Sequence changes in a minibinder directed at cytochrome P460

The target was cytochrome P460 from an Acidobacteriota bacterium, and the sequence used may be a single domain of it. Cytochromes P460 are heme proteins known for oxidizing hydroxylamine. The binder was a minibinder of 69 residues. Both sequences are given here, and residues are numbered along each chain as shown.

Target sequence: MTLARGQAPTAPSDQPQVTKDNKLLRPANYREWIYLSSGLGMEYGKARNDIGQFTNVFVAPSAYRQFLATGRWPNKTMFVLEERTASSRGSINKSGHYQTELAGLSASVKDENRFPEKWAYFSFPSAEGASAEAFPKPMCWDCHHEHGAVENTFVQFYPTLKAVAQKFGTYDATKAAKETADK

Starting binder sequence: MKRLTEEEAKKLGQDYMFELKRAKTLREARRIIREGKEAVKRSDNEDVKAMMEVLDKMVRDGSWPYLVI

Co-folded model of the target and the binder:
């Protein structure tokens, strides 16, 4: 490190960090993680008649690299889902929508040692340094398990990873094609 | 009152959660929560009951991300 003048310490861990009482810490640096995809107004039941919110999906870089090599998510994989409001009013924009305020921040974590069902799901308060408890299974896990193309994850919606999973034979096309129950 | 199987209670509770994601006002959100809690009472599915309580808490403390007004 010959020319790193005033450089900050090494980057924070991209692994799930937990408190002593087993709550998941909000990752401060998730915007430096690997961006996978965005959705707009995604809805599972009744179609929306408004634009809805943007969702932005990030994954820890170490998990991303392992997925590229294996088509599988390693233990301690963490995703962050960022939800933002949408606007069409602003500045030079004449049409279309862009993202605005942070509406929510969620995470999913694979931890075969801590979670009986291997994956758990969390939502964070907006405050920096916040922590969260895992949601009850019906809230998130059931849908991810039933419809997620790769290990409780919606890789079918991540264009840059779908082909990787197909190449390795880890893409479950049946789950990816399964529609939600009527309304 | 009609009894619900665990699977029926799960589906019903999840439908209320999806409806809650579409609520545009606090009043509508509170109605959906009240109705969802009542709907799942006649079930032995404790996970779904816990889900309704978590949703209620998130609406009350302003942490439900889909109710941004």
């Amino acid at each position: 490190m010959t020319l790193a003048r005033g450089q900050a310490p090494t980057a924070p861990s991209d692994q799930p960090q937990v408190t002593k009482d087993n709550k998941l810490l909000r990752p401060a640096n998730y915007r430096e993680w690997i961006y996978l995809s965005s959705g707009l107004g995604m809805e599972y039941g009744k179609a929306r008649n408004d634009i809805g919110q943007f969702t932005n999906v990030f994954v820890a870089p170490s998990a991303y690299r392992q997925f590229l090599a294996t088509g599988r998510w390693p233990n301690k994989t963490m995703f962050v889902l960022e939800e933002r409001t949408a606007s069409s009013r602003g500045s030079i924009n004449k049409s279309g929508h862009y993202q605005t305020e942070l509406a929510g921040l969620s995470a999913s974590v694979k931890d075969e040692n801590r979670f009986p069902e291997k994956w758990a799901y969390f939502s964070f308060p907006s405050a920096e340094g916040a922590s969260a408890e895992a949601f009850p299974k019906p809230m998130c896990w059931d849908c991810h398990h039933e419809h997620g193309a790769v290990e409780n994850t919606f890789v079918q919606f991540y264009p840059t990873l779908k082909a990787v999973a197909q190449k390795f034979g880890t893409y479950d096309a049946t789950k990816a094609a399964k529609e939600t129950a009527d309304k | 009152m009609k009894r619900l199987t665990e699977e029926e209670a799960k589906k019903l509770g999840q439908d209320y959660m999806f409806e809650l994601k579409r609520a545009k006002t606090l009043r509508e959100a509170r109605r959906i929560i009240r109705e969802g809690k009542e709907a799942v009472k006649r079930s032995d599915n404790e996970d779904v009951k816990a889900m309704m309580e978590v949703l209620d808490k998130m609406v009350r403390d302003g942490s439900w991300p889909y109710l941004v007004i």

Every structure and every change in binding described below was computed with a prediction model; nothing was measured in the laboratory.

In the starting model, the binder placed helix 1, helix 3 and its C-terminal loop against the target. Helix 3 lay over a greasy patch formed by the target's F135, P136, P138 and M139. Helix 1 ran from the target's D142 toward a loop holding the target's E43, Y44 and K46, and the C-terminal loop reached the target's E83, T85 and A103. Each variant below was built from the best design so far, which at the outset was the starting design.

The first variant carried F18V in helix 1 and L55V in helix 3. If F18V and L55V were made, binding of this binder to the target would probably be severely compromised, and neither mutation was carried forward. In the best design so far, the binder's F18 packed against the target's Y44, and the binder's L55 packed against the target's M139. The variant had no reliable predicted placement, so its new contacts could not be read. Valine is smaller than either residue it replaced, and lost packing is a plausible reason.

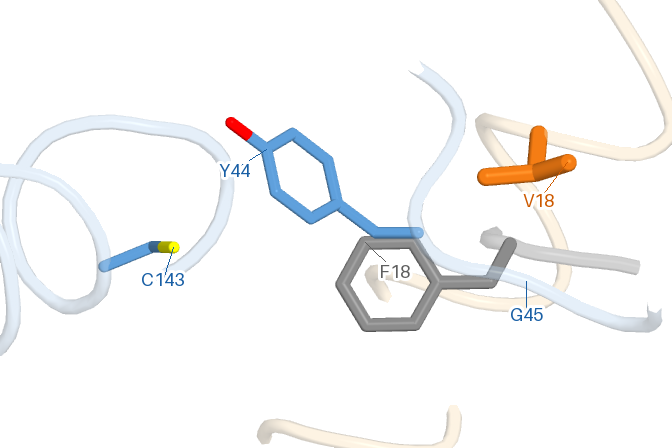
Close-up of F18V near the target's Y44, G45 and C143, with the old side chain in gray, the new one in orange and the target's residues in blue. Only one of the repeated predictions is pictured each time, with dashes for its possible hydrogen bonds; the description keeps to bonds found in a majority of the models.

The next variant combined V54I in helix 3 with V68R in the C-terminal loop. Here V54I and V68R together lowered predicted binding, and the starting design was kept. The binder's V54 had packed on the target's F135, P136 and M139, whereas I54 kept only P136. The binder's V68 had packed on the target's T85; R68 instead packed on A103 and hydrogen-bonded to its backbone. The pose shifted, and the salt bridges from the binder's K10 to the target's D142 and from K24 to D50 disappeared. Those losses may have outweighed the hydrogen bond gained by R68.

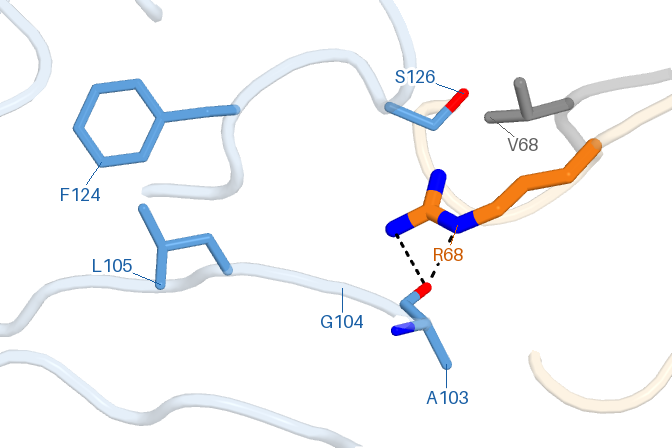
Close-up of V68R near the target's A103, G104, L105, F124 and S126, with the old binder laid onto the new pose.

Another variant carried three mutations in helix 1: Q14Y, F18G and K21Y. Assuming the binder acquired all three, the complex with the target was predicted to be far less stable, and none was retained. The side chain of the binder's Q14 had hydrogen-bonded to the backbone of the target's P138, F18 had packed on Y44, and K21 had made only slight contact with Y44 and R48. The model could not place this variant with confidence. Glycine has no side chain with which to replace the packing of F18, which may have contributed.

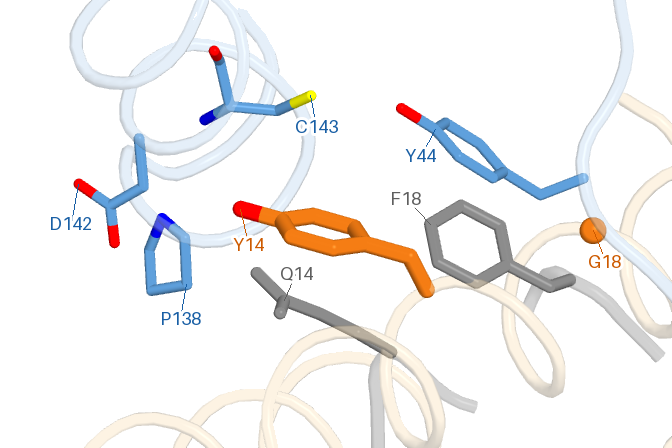
Close-up of Q14Y and F18G near the target's Y44, P138, D142 and C143.

K10R in helix 1 was then paired with L55I in helix 3. Given K10R and L55I, the binder would likely bind the target worse, so the starting design remained the best design so far. The binder's K10 had packed on the target's D142 and formed a salt bridge with it; R10 still packed there but moved its salt bridge to E146. I55 still packed on the target's M139, as L55 had. Because both mutated positions stayed engaged, the drop may have come from contacts lost as the pose shifted: the binder's K24 with the target's D50, A50 with P136, and V54 with F135.

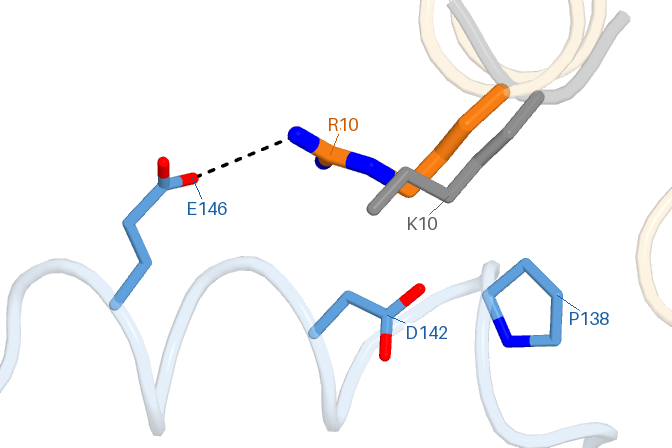
Close-up of K10R near the target's P138, D142 and E146.

A further variant joined M17K and K21I, in helix 1, with V54L in helix 3. Taken together, these mutations gave a variant predicted to bind the target far less tightly than the running best, and all three were dropped. The binder's M17 had packed on the target's M139, V54 had packed on F135, P136 and M139, and K21 had contributed little. No trustworthy pose was obtained. A plausible reason is that M17K set a charged group where a nonpolar one had met the target's methionine, although the three mutations were not tested apart.

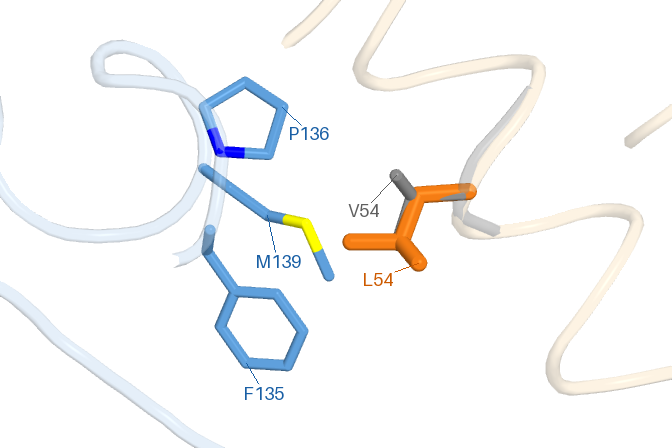
Close-up of V54L near the target's F135, P136 and M139, with the variant laid onto the earlier design's pose.

Positions 18 and 55 were changed together again, this time as F18M and L55Y. If F18M and L55Y were made, binding of this binder to the target would probably be badly compromised, and the best design so far did not change. The contacts at stake were again those of the binder's F18 with the target's Y44 and of L55 with M139. The predicted pose was too uncertain to show what replaced them. Methionine is nonpolar but not aromatic, so the loss of a ring beside Y44 may have mattered, though L55Y could equally have been responsible.

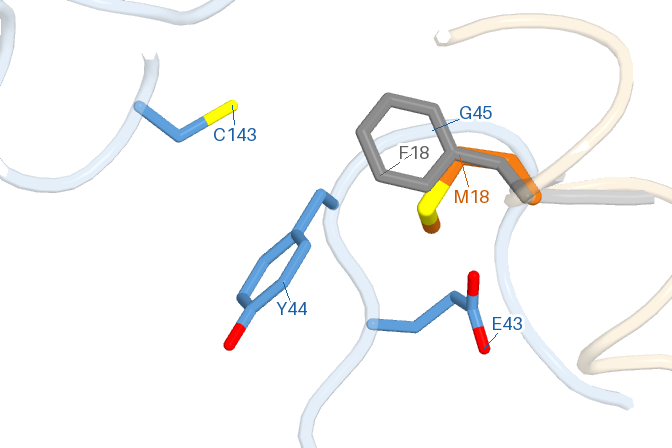
Close-up of F18M near the target's E43, Y44, G45 and C143, with the variant laid onto the earlier design's pose.

The following variant carried M51L in helix 3 and Y66A in the C-terminal loop. Here M51L with Y66A lowered predicted binding, and neither was kept. The binder's M51 had packed on the target's P138 and M139; L51 kept only M139. The binder's Y66 had packed on the target's E83 and hydrogen-bonded to it, while A66 packed on S126. The pose shifted, and the binder's K21 gained a salt bridge with E83, but V54 and L55 both lost M139. Alanine has neither the ring nor the hydroxyl of tyrosine, which may explain part of the decline.

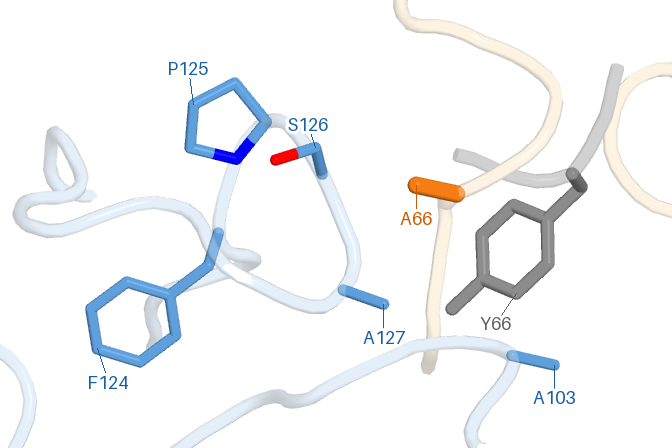
Close-up of Y66A near the target's A103, F124, P125, S126 and A127, with the old binder laid onto the new pose.

K10T, L55A and P65S were next introduced together, in helix 1, helix 3 and the C-terminal loop. Assuming the binder acquired these three mutations, the complex with the target was predicted to be less stable, and the starting design stood. T10 only grazed the target's P138 and D142, A55 made slight contact with M139, and S65 lost the backbone hydrogen bond that P65 had made to Q53, along with most of its packing on E83 and A103. A new salt bridge between the binder's K21 and the target's E83 did not compensate. Threonine carries no charge, so it could not replace the salt bridge of K10 with D142.

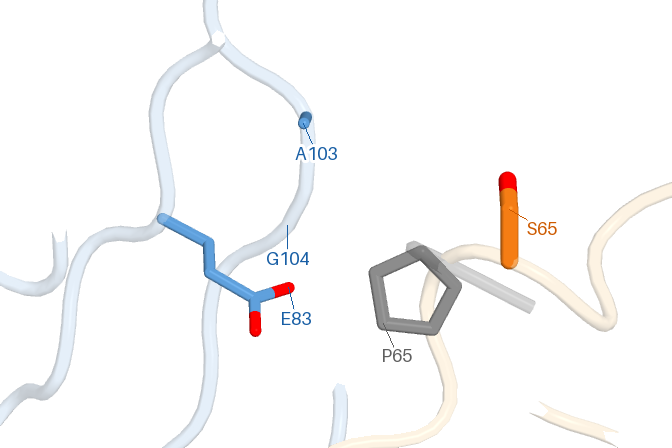
Close-up of P65S near the target's E83, A103 and G104.

Q14N in helix 1 was tested alongside V54I in helix 3. Given Q14N and V54I, the binder would likely bind the target much worse, and both mutations were set aside. The binder's Q14 had hydrogen-bonded through its side chain to the backbone of the target's P138, and V54 had packed on F135, P136 and M139. The prediction did not settle on a dependable pose. Asparagine has the same amide group as glutamine on a shorter side chain, so it may not have reached P138; V54I remained an equally possible cause.

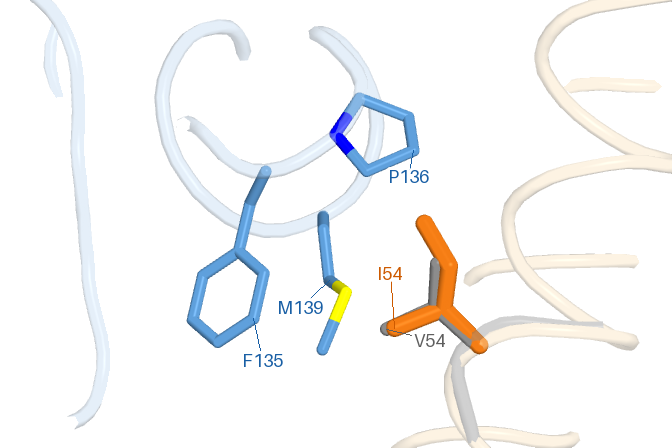
Close-up of V54I near the target's F135, P136 and M139, with the variant laid onto the earlier design's pose.

Another variant combined Q14K in helix 1 with W64L in the C-terminal loop. This variant may well bind the target less tightly than the running best, according to the model, and it was not adopted. K14 made only slight contact with the target's P138 and M139 and lost the hydrogen bond of Q14. The binder's W64 had merely brushed M139, and L64 had no lasting contact. In the shifted pose, the salt bridges of the binder's K10 with the target's D142 and K24 with D50 were lost, while the binder's R22 moved close to the target's R48. This poorer pairing of charges may have weakened the complex.

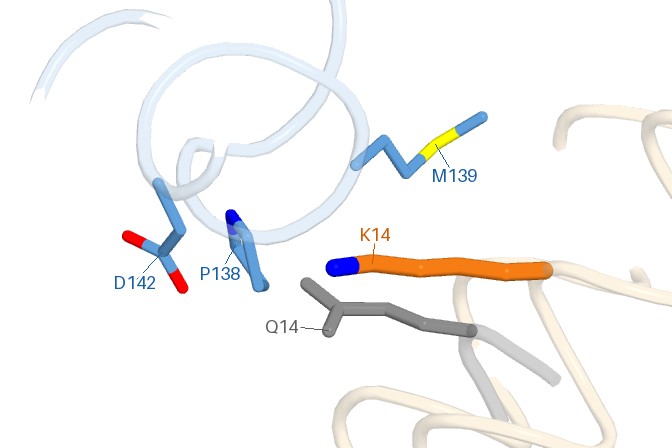
Close-up of Q14K near the target's P138, M139 and D142.

The variant that followed held K24R, in the loop after helix 1, L55K in helix 3 and V68Y in the C-terminal loop. If K24R, L55K and V68Y were made, binding of this binder to the target would probably be severely compromised, and none was carried forward. The binder's K24 had formed a salt bridge with the target's D50 while lying near the like-charged R48, L55 had packed on M139, and V68 had packed on T85. The variant's pose could not be trusted. L55K placed a charge where a nonpolar side chain had faced M139, which is a likely contributor.

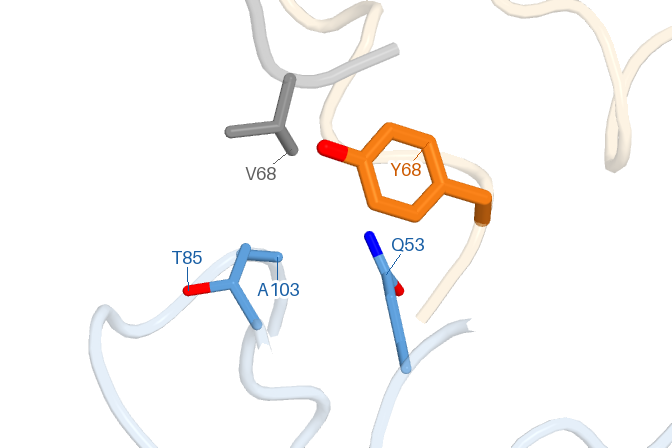
Close-up of V68Y near the target's Q53, T85 and A103, with the variant laid onto the earlier design's pose.

R22N in helix 1 was then joined with V54E in helix 3. Here R22N and V54E sharply lowered predicted binding, leaving the starting design in place. The binder's R22 had formed a salt bridge with the target's E43 and packed on K46, and V54 had lain against F135, P136 and M139. No clear pose emerged for the variant. Glutamate is charged and poorly suited to that nonpolar patch, which may account for much of the loss, although R22N also removed a charge.

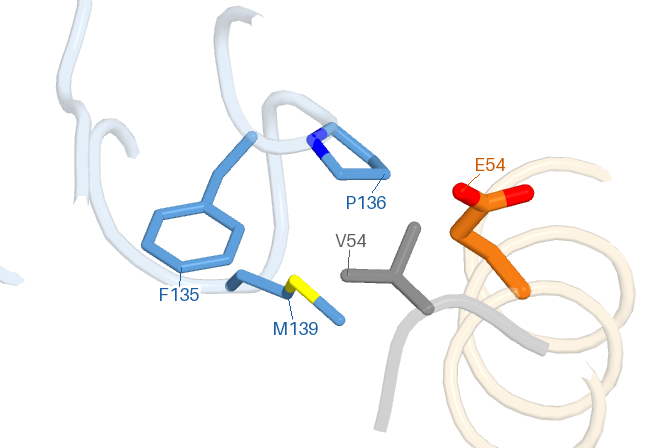
Close-up of V54E near the target's F135, P136 and M139.

Q14G, R22M and L55Y were combined in another variant. Assuming the binder acquired these mutations, the complex with the target was predicted to be far less stable, and all three were discarded. They replaced the residues that had hydrogen-bonded to the backbone of the target's P138, formed a salt bridge with E43, and packed on M139, respectively. Again, the model offered no firm placement. Methionine is uncharged and could not have kept the salt bridge with E43, but the separate effects remained unknown.

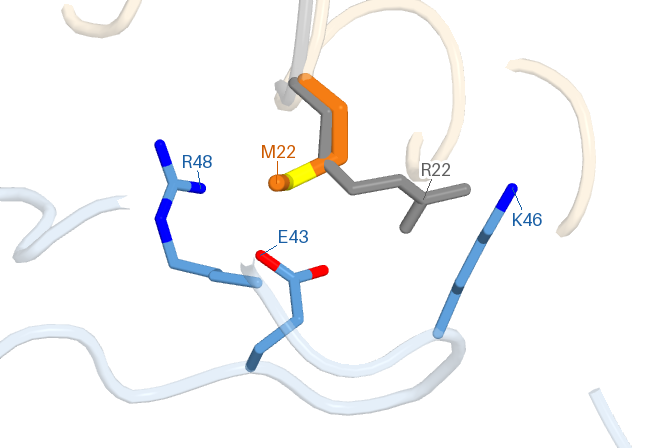
Close-up of R22M near the target's E43, K46 and R48, with the variant laid onto the earlier design's pose.

The next variant carried Q14L in helix 1 and M51F in helix 3. Given Q14L and M51F, the binder would likely bind the target worse, and the best design so far was unchanged. L14 packed on the target's M139, and F51 packed on F135, P136 and M139 but lost P138. Elsewhere, the binder's M17 lost M139, V48 lost P138 and K24 lost its salt bridge with D50. Leucine cannot form the hydrogen bond that Q14 had made, and the added nonpolar packing apparently did not make up for the losses.

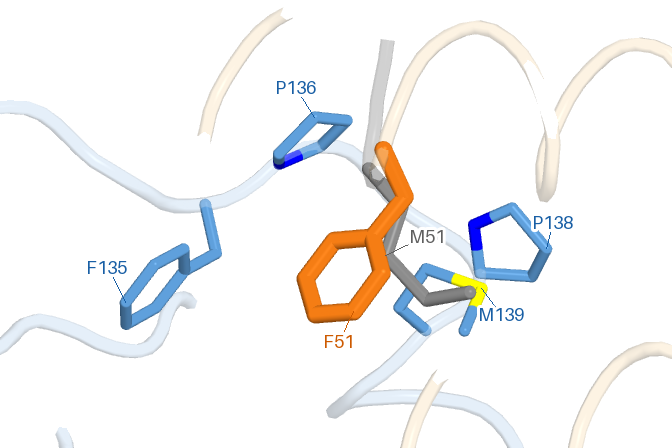
Close-up of M51F near the target's F135, P136, P138 and M139.

K10R in helix 1 was tried again, now with E46K at helix 3. Taken together, these mutations gave a variant that may well bind the target more tightly than the running best, by the model's estimate. Both were carried forward, and this became the best design so far. R10 kept the salt bridge with the target's D142, consistent with a need for positive charge there. The binder's Q14 gained a hydrogen bond with D142, and F18 gained packing on G45 and K183. Residue 46 had no lasting target contact before or after, so the contacts do not show whether E46K helped.

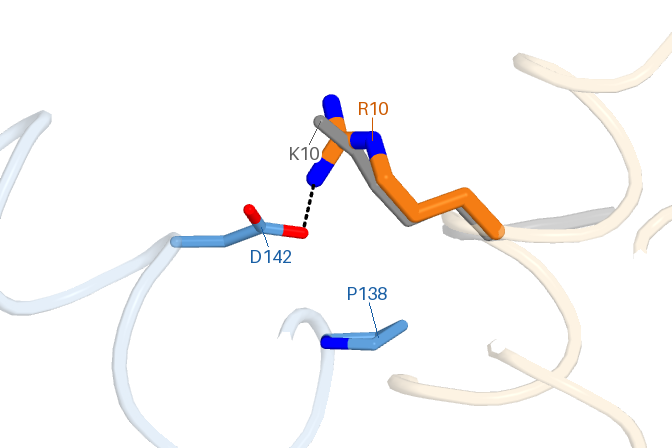
Close-up of K10R near the target's P138 and D142.

Built on that design, the next variant added D15T in helix 1 and L55N in helix 3. If D15T and L55N were made, binding of this binder to the target would probably be badly compromised, and neither was kept. The binder's D15 had packed on the target's K183, a contact that T15 did not hold, and N55 only skimmed M139. R10 gained a salt bridge with E146, but F18 lost G45 and K183, and Q14 lost its hydrogen bond with D142. Asparagine is smaller and more polar than leucine, which may have weakened the contact with M139.

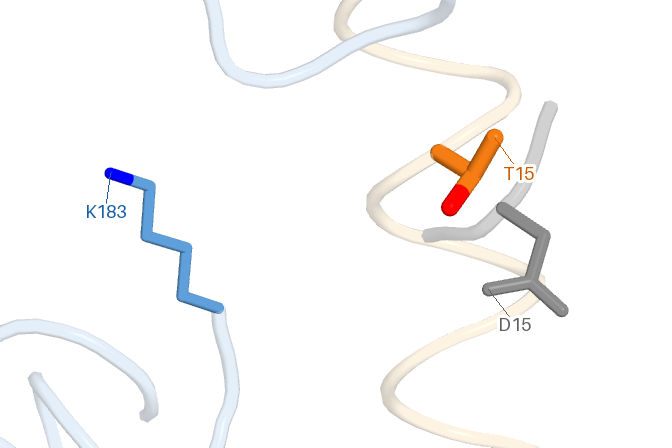
Close-up of D15T near the target's K183.

E38R and V40T, both in helix 2, were then combined with P65K in the C-terminal loop. Here the three mutations raised predicted binding, and all were carried forward into a new best design. Residues 38 and 40 had no lasting contact with the target before or after. P65 had packed on the target's E83 and A103 and made a backbone hydrogen bond to Q53; K65 only touched A103 lightly. The pose shifted, the binder's R10 gained a salt bridge with E146, and K21 gained one with E83, while F18 lost K183 and Q14 lost its hydrogen bond with D142. The new salt bridges may have helped, but the contacts do not explain what each mutation contributed.

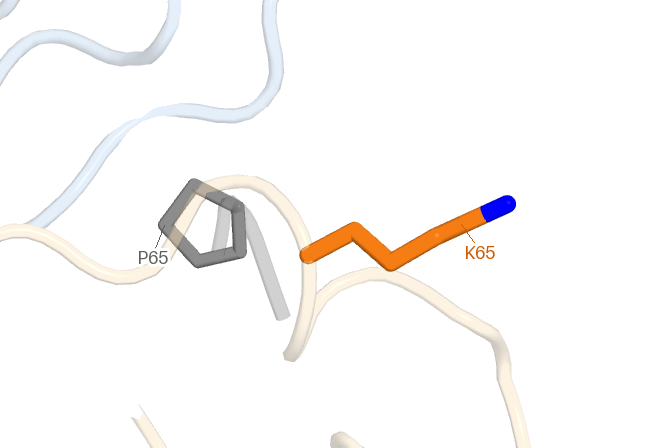
Close-up of P65K, with the old binder laid onto the new pose and no target residue close enough to be drawn.

This last design was the best overall, and it was predicted to bind far better than the starting design. It differed from the start by K10R, E38R, V40T, E46K and P65K.

Final binder sequence: MKRLTEEEARKLGQDYMFELKRAKTLREARRIIREGKRATKRSDNKDVKAMMEVLDKMVRDGSWKYLVI

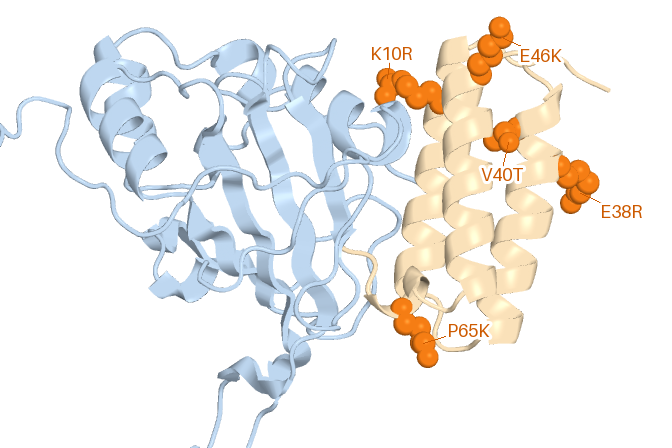
The whole final complex, with the target in pale blue, the binder in pale orange and the side chains that differ from the start shown as orange spheres.

Taken together, the predictions favored a binder that covers the target's F135, P136, P138 and M139 with nonpolar side chains from helices 1 and 3. In the final model this role fell to the binder's M17, A50, M51, V54, L55 and M58. No variant that altered M17, M51, V54 or L55 improved on its parent. At position 55, smaller, larger, polar and charged replacements all appeared in losing variants, as did isoleucine, so leucine is the safest choice there. At position 54, valine is favored over isoleucine, leucine and glutamate. These mutations always came with others, so the cost of each is uncertain.

Around this patch, the target appears to want matched charge and polarity. A positive side chain at position 10 suits the target's D142 and E146: arginine was present in both improved designs, though also in a losing one, and threonine appeared only in a losing one. Lysine at position 21 can pair with the target's E83, and arginine at position 22 is best kept near E43 and K46. Glutamine at position 14 is favored for its hydrogen bond to the backbone of P138, since none of its five replacements appeared in an improved variant. Phenylalanine at position 18 is favored beside Y44, where valine, glycine and methionine all accompanied large predicted losses.

In the C-terminal loop, Y66, L67 and V68 completed the final interface, with V68 lying against the target's L81, G104 and L105. Position 65 seemed more permissive, since lysine was accepted there with little direct contact. The predictions advise against placing charge in the nonpolar patch, trimming the side chains that fill it, or removing the charges that face the target's acidic residues.